# Mutating a minibinder against a GyrI-like protein

The target is a GyrI-like domain-containing protein from Paenibacillus.

Target sequence: MNYRIETKESFQVFGIERVFQTSGDGDGPTTPGGLWQQCHANGEVERLATNAGELPVYLSKDLYKVHAVCSYRKTEKDTFPYMLCSFKSDSSKTEGYSEITIPSHTWAIFPSELFTWDQFNDSIESLYHRFYSEWLPTAGYEQVDGMEFEVYGGRDGLNYVELWFAVRKTS

Starting binder: MFLSEQAAEILKSGDDEGLKEFVKLLKEYIKSDEYDGESLFTAMFAGFSAYQEKNPDITLKTFAKKIEEYLND

Structure prediction before any mutation:
């Protein structure tokens, strides 16, 4: 099972935040998928990527500029915060975006293989299955607040995704 | 106009003429000096979302296969 554990210092992200219902329509306009769809179509994803500037030096150069984070703060019952986000660097232009600090955490990181377009959903679903069904039950870790990132990258003309789950050791 | 906005505008038609035009846009982009993997990634999703409005049962998998087949012709 391909995964890694990394302790990361605090860092900042910025972007476009929405609060969603946990029981929302999976790909409707009031869901994370709907936010992505709108922001892809209206140029906001590419605009955020431009405003992100250079990737911070502690990140792989293969990463794209726009990612997602959820459950990074407390919200009303049966809701969760979701942000289309970029990692903040000294060159970032953050005006007009929401900005948050991600505290120091230990992360369980599950990378996909490189994939073609038709494999996108299967690749992501496979990572969630590996984490929740195969790894977490016996790993000796528990999730912290359900916080997770969807981190996207590209190499060799193909794409990949990493899911980062905030975790801590159970004693 | 960003590549993703062009993709969405073209694929609003939801028809085969839109698909052919989108593939032409992608072929020109992939060969350009401006090629960027993230912009291509974004344009595929923007195009899919626009196309899906008139083709609500299409999956991303099916859409991507159609595009890949045209790109390889």
């Amino acid at each position: 099972m391909n995964y890694r554990i990394e302790t990361k210092e605090s860092f900042q992200v910025f972007g476009i935040e929405r609060v969603f219902q946990t029981s929302g329509d999976g790909d409707g306009p009031t869901t994370p998928g709907g936010l992505w769809q709108q922001c892809h179509a209206n140029g906001e994803v590419e605009r955020l990527a431009t405003n992100a500037g250079e990737l911070p030096v502690y990140l792989s150069k293969d990463l794209y500029k726009v990612h997602a984070v959820c459950s990074y703060r407390k919200t009303e019952k049966d809701t969760f915060p979701y942000m289309l986000c970029s990692f903040k660097s000294d060159s970032s232009k953050t005006e007009g975006y929401s900005e948050i600090t991600i505290p120091s955490h230990t992360w369980a990181i599950f990378p996909s293989e490189l994939f073609t377009w038709d494999q996108f959903n299967d690749s992501i679903e496979s990572l969630y299955h590996r984490f929740y069904s195969e790894w977490l039950p016996t790993a000796g870790y528990e999730q912290v607040d359900g916080m997770e990132f969807e981190v996207y990258g590209g190499r060799d003309g193909l794409n990949y995704v990493e899911l980062w789950f905030a975790v801590r050791k159970t004693s | 106009m960003f590549l993703s906005e062009q993709a969405a505008e073209i694929l609003k038609s939801g028809d085969d003429e839109g698909l052919k035009e989108f593939v032409k846009l992608l072929k020109e982009y992939i060969k350009s000096d401006e090629y960027d993997g993230e912009s291509l990634f974004t344009a595929m999703f923007a195009g899919f979302s626009a196309y899906q409005e008139k083709n609500p049962d299409i999956t991303l998998k099916t859409f991507a296969k159609k595009i890949e087949e045209y790109l390889n012709d």

All structures and binding changes described here are computed predictions, not measurements.

## F2->Q

The binder's F2, in the N-terminal loop, rests against target G43, E46 and R47. Carrying F2->Q, the binder is predicted to attach less firmly. Glutamine keeps only E46, and binder S4 loses its backbone hydrogen bond to that residue. The flat ring probably covers this patch better than a flexible amide does. The mutation is dropped.

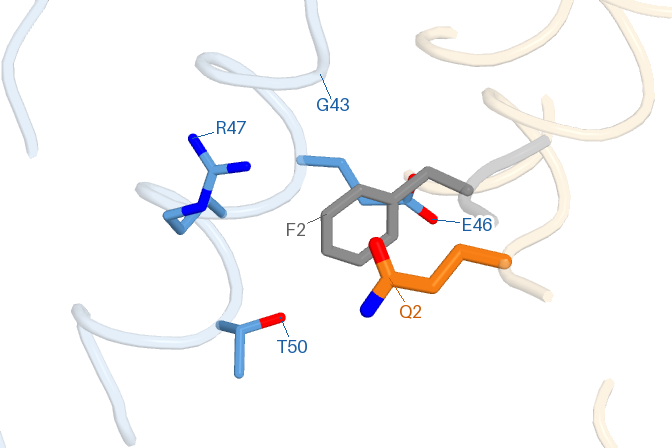
F2->Q beside target G43, E46 and R47, with the old side chain gray, the new one orange and target residues blue. Dashes in these pictures mark polar contacts in a single prediction; the text follows the consensus of the predictions, so the two can differ.

## S49->A

Binder S49, in helix 3, only grazes target Q37. Under S49->A, predicted binding is essentially unaffected. Alanine brushes target Q37 and A41, so the hydroxyl seems to contribute little. Serine stays.

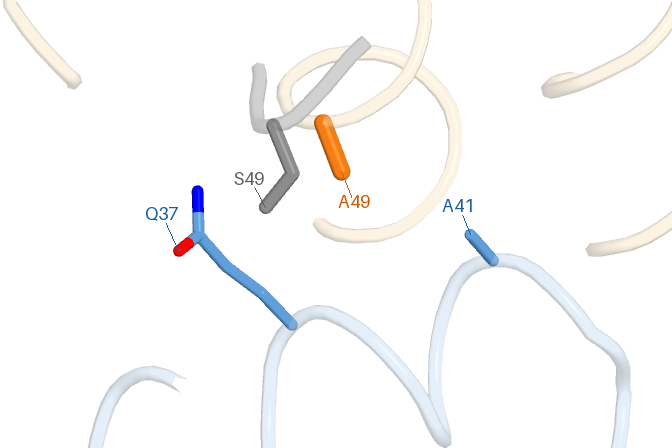
S49->A near target Q37 and A41.

## A46->F

Binder A46, also in helix 3, lies against target H40. According to the prediction, the A46->F variant binds far worse than the parent sequence. The ring reaches target H40 and A41, but binder F2 loses target R47, and S4 loses its backbone bond to target E46. Added bulk here probably displaces the binder's N-terminus, and alanine is retained.

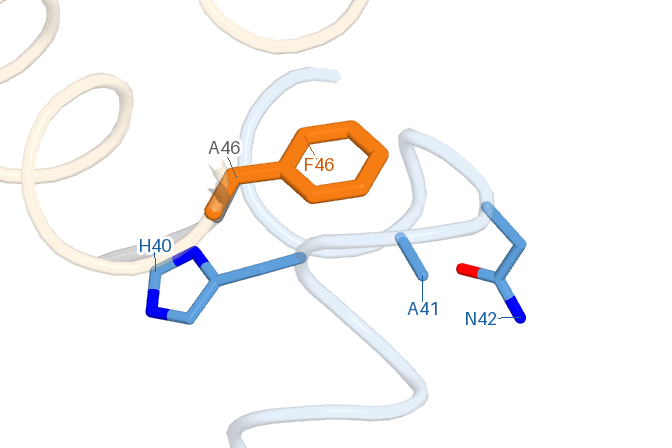
A46->F with target H40, A41 and N42.

## F45->W

Binder F45 in helix 3 meets target H40, W117 and F120. Carrying F45->W, the binder is expected to attach far more firmly.

Tryptophan touches the same aromatic residues, while its surroundings shift. Binder F41, F48 and L60 gain target F115, W117 and D118, respectively; binder F41, T42 and K65 lose target Y152, E46 and D118. The larger ring may improve the fit in this particular sequence, although the contacts do not explain so large a gain. This variant becomes the parent sequence.

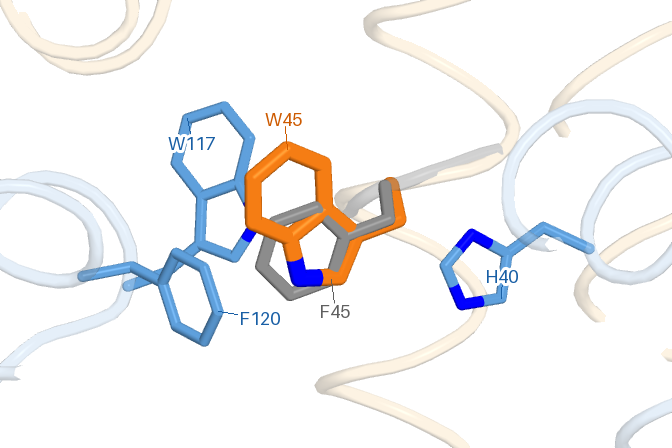
F45->W among target H40, W117 and F120.

## E5->L/A46->K

Binder E5, in helix 1, touches target N42 and G43, while binder A46 adjoins target H40. Under E5->L/A46->K, modelled binding is far worse. Lysine forms a salt bridge with target E46, but leucine finds no lasting partner, and binder F2 loses its hold on target G43, E46 and R47. The new charge pair apparently cannot repay that loss, which could stem from either mutation. Neither is kept.

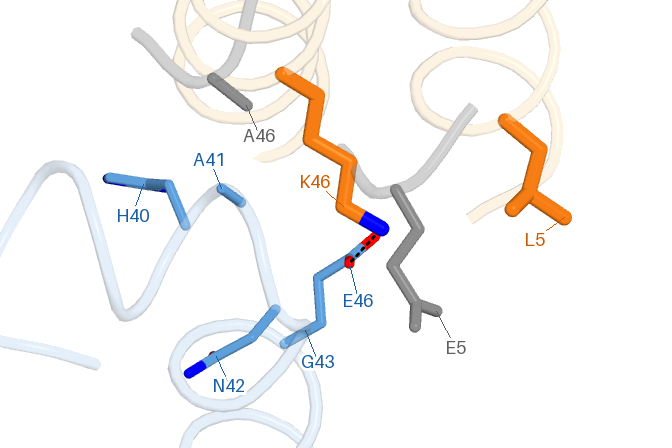
E5->L/A46->K near target H40, N42, G43 and E46.

## T42->S/L60->Q

Binder T42 in helix 3 contacts target H40 and V45, and binder L60 in helix 4 contacts target W117 and D118. According to the prediction, the T42->S/L60->Q variant binds better than the parent sequence.

Serine hydrogen-bonds to target H40. Glutamine preserves leucine's contacts and adds hydrogen bonds to target N121 and the backbone of W117. Binder A46 also gains target A41, while binder F41 loses target F120. Polar side chains may suit these partly polar surroundings, but the gain cannot be assigned to either mutation alone. Both join W45 in the parent sequence.

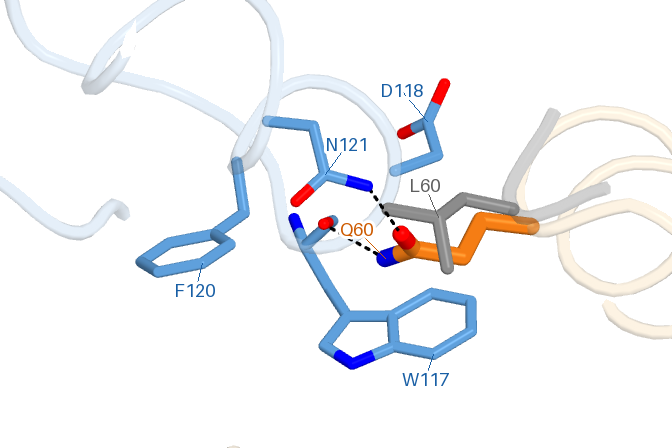
L60->Q beside target W117, D118, F120 and N121.

## S42->D/A46->K

Binder S42 hydrogen-bonds to target H40, and binder A46 sits against target H40 and A41. Carrying S42->D/A46->K, the binder is predicted to attach less firmly.

Aspartate touches H40 without the hydrogen bond. Lysine bonds to the H40 backbone and pairs with target E46, yet binder F2 loses target G43 and R47, and L3 loses its backbone bond to E46. Both lysine variants thus disturb the N-terminus, suggesting crowding at binder position 46, though aspartate may share the cost. The pair is discarded.

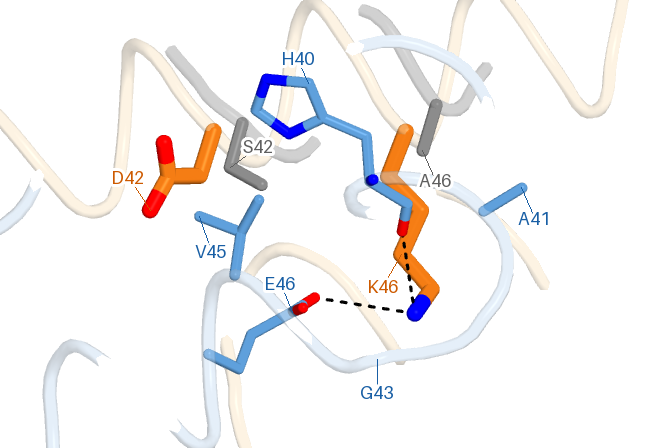
S42->D/A46->K with target H40, A41, G43, V45 and E46.

## F48->W

Binder F48, in helix 3, leans on target W117. Under F48->W, computed binding is about the same. Tryptophan keeps that partner, while binder A46 loses target A41. The larger ring seems to find nothing more to grip, and phenylalanine remains.

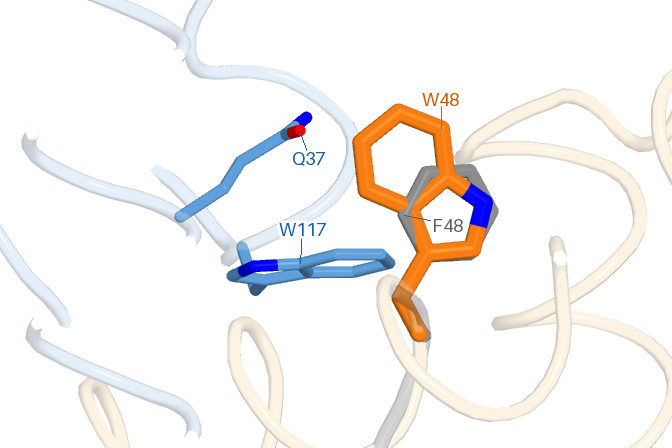
F48->W near target Q37 and W117.

## F41->Q/A46->L

Binder F41 in helix 3 nestles among target Y64, F115, W117 and N159, and binder A46 touches target H40 and A41. According to the prediction, the F41->Q/A46->L variant binds far worse than the parent sequence.

Glutamine trades target F115 and W117 for F120 and hydrogen-bonds to N159. Leucine keeps only target A41. Binder F2, L3 and S4 each give up an interaction, echoing the other enlargements of A46. Leucine is therefore a plausible cause, although its effect is not isolated. Neither mutation is adopted.

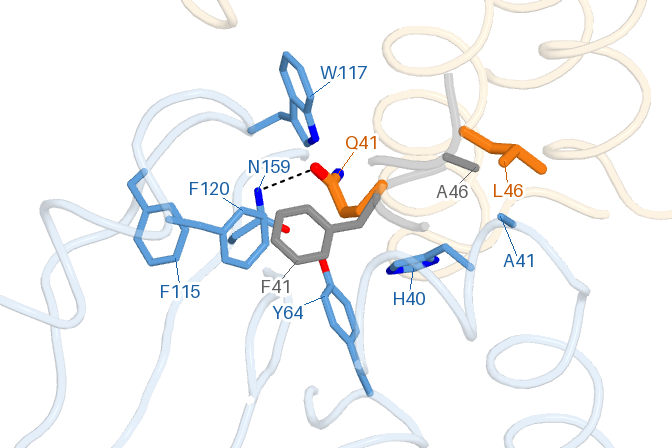
F41->Q/A46->L with target H40, A41, Y64, F115, W117, F120 and N159.

## W45->E

Binder W45 lies against target H40, W117 and F120. Carrying W45->E, the binder is expected to attach with about equal firmness. Glutamate retains H40 and W117 and hydrogen-bonds to the latter, while binder F41 exchanges target Y64 and F115 for F120. These adjustments may compensate for the missing ring, so an aromatic residue appears dispensable here. Tryptophan stays in the parent sequence.

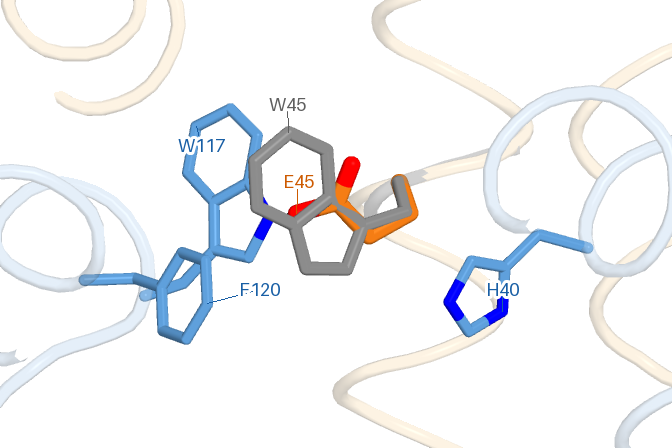
W45->E among target H40, W117 and F120.

## F63->L

Binder F63, in helix 4, contacts target W117. Under F63->L, predicted binding hardly changes. Leucine only skims W117, suggesting that this contact matters little when other binder residues surround the same ring. The mutation is not carried forward.

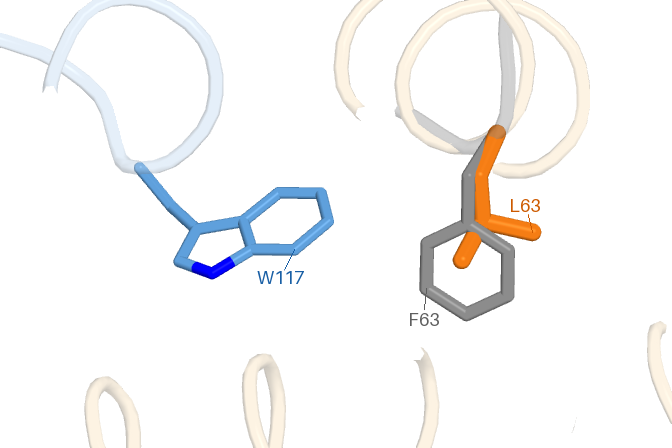
F63->L beside target W117.

## F41->T

The ring of binder F41 touches target Y64, F115, W117 and N159. According to the prediction, the F41->T variant binds much like the parent sequence. Threonine touches target F120 and hydrogen-bonds to N159, perhaps offsetting the lost ring contacts. This tolerance casts further suspicion on leucine in F41->Q/A46->L. F41 is retained.

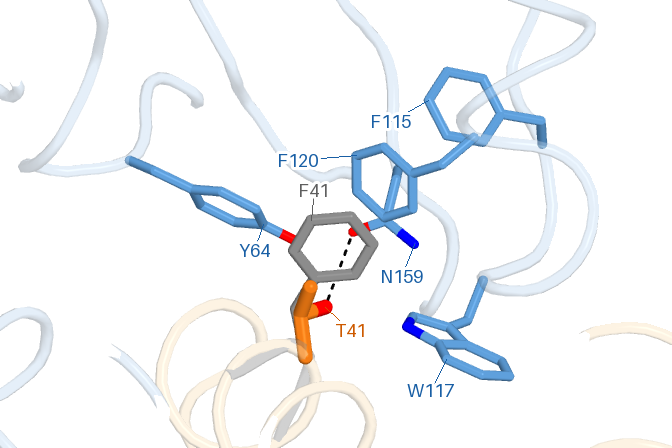
F41->T with target Y64, F115, W117, F120 and N159.

## Q60->N

Binder Q60 touches target W117 and D118 and hydrogen-bonds to target N121 and the W117 backbone. Carrying Q60->N, the binder is predicted to attach about as firmly. The shorter asparagine keeps contact with W117 but makes neither hydrogen bond, so those bonds alone are unlikely to explain the gain from T42->S/L60->Q. Glutamine stays.

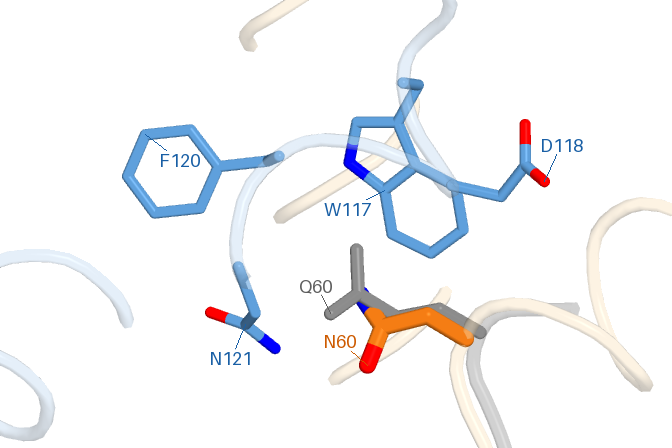
Q60->N beside target W117, D118, F120 and N121.

## E5->N

Binder E5 rests against target N42 and G43. Under E5->N, modelled binding is largely unaffected. Asparagine hydrogen-bonds to the backbone of target N42, and binder S49 bonds to target Q37. Meanwhile binder S4 loses its bond to target H40, and binder A8 and A46 lose target A41. Gains and losses may cancel, and the negative charge seems unnecessary. The parent sequence keeps E5.

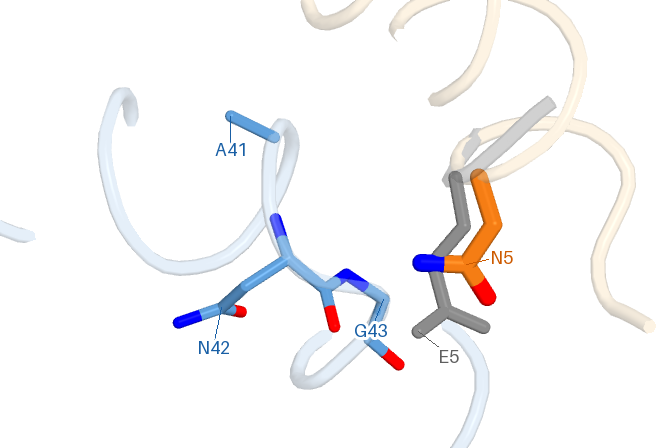
E5->N near target A41, N42 and G43.

## W45->F

This reversion restores the starting residue at binder position 45, where tryptophan meets target H40, W117 and F120. According to the prediction, the W45->F variant binds no differently from the parent sequence.

Phenylalanine keeps the same partners, though binder Q60 loses its bond to the target W117 backbone and binder A46 loses target A41. Tryptophan's large earlier advantage does not reappear alongside S42 and Q60. It may depend on those neighboring positions or partly reflect uncertainty in the predictions. W45 remains.

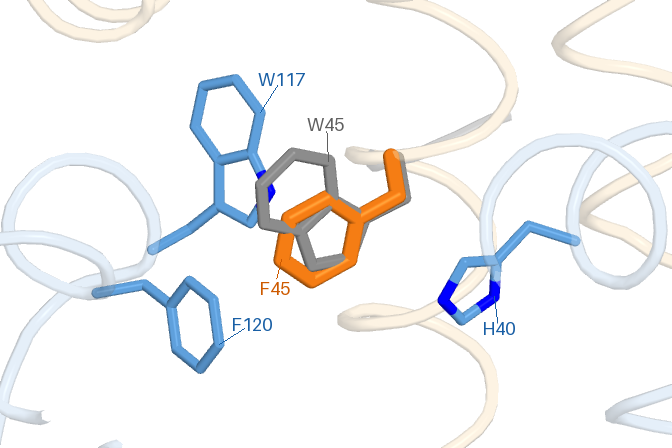
W45->F among target H40, W117 and F120.

## G37->Q

Binder G37, in helix 3, makes only glancing contact with target Y64. Under G37->Q, predicted binding is about the same. Glutamine reaches target G154 and G157 and hydrogen-bonds to Y64 and the backbones of G157 and L158. The added contacts bring no evident benefit, perhaps because immobilizing and dehydrating a flexible side chain costs as much as they return. Glycine is kept.

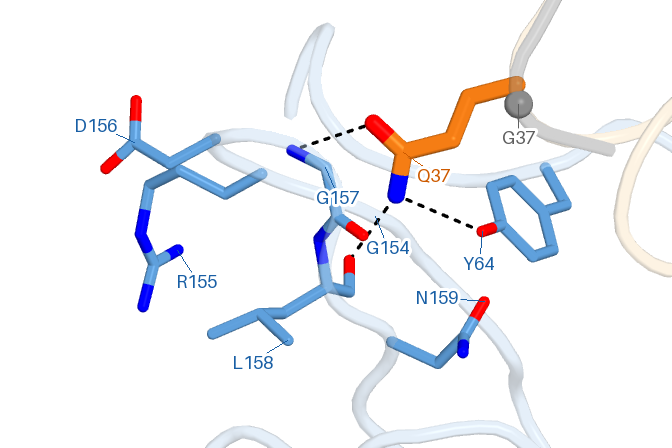
G37->Q beside target Y64, G154, G157 and L158.

## The resulting design

The best design carries T42->S/F45->W/L60->Q. It is predicted to bind far better than the starting binder, with a confidently modelled interface.

Final binder: MFLSEQAAEILKSGDDEGLKEFVKLLKEYIKSDEYDGESLFSAMWAGFSAYQEKNPDITQKTFAKKIEEYLND

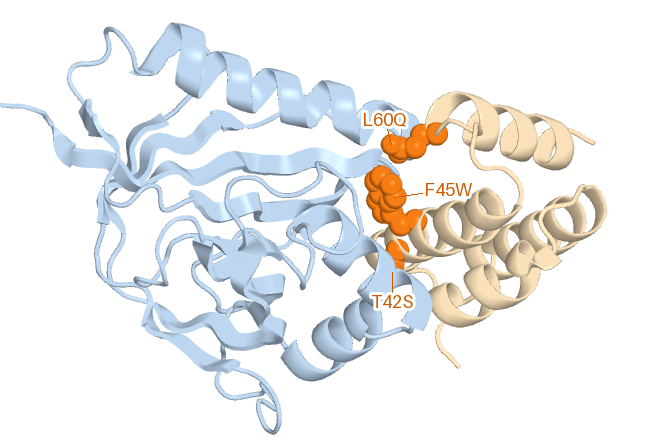
The final complex, with the target pale blue, the binder pale orange and side chains that differ from the start shown as orange spheres.

## What this target wants from a binder

The predictions favor a binder that covers two patches. At the first, around target H40 to R47, they favor an aromatic ring at binder position 2, with L3, S4 and S39 hydrogen-bonding to target E46. Binder position 46 is best kept small: every variant that enlarges it loses N-terminal contacts and predicted affinity, although only phenylalanine is tested alone. Bulky residues and lysine are best avoided there, even when a salt bridge forms.

At the second patch, binder F41, M44, W45, F48, F63 and A64 surround target W117. The predictions support this largely hydrophobic cover but tolerate individual substitutions, including threonine at position 41 and phenylalanine or glutamate at position 45 in the final design. They favor serine at binder position 42 together with glutamine at 60, where asparagine also serves.

On the flanks, binder E38 hydrogen-bonds to the backbone of target K65 and V66, and binder K61 pairs with target D118 and D122, though neither is tested by mutation. Overall, the predictions favor preserving the fit of both patches over adding contacts for their own sake.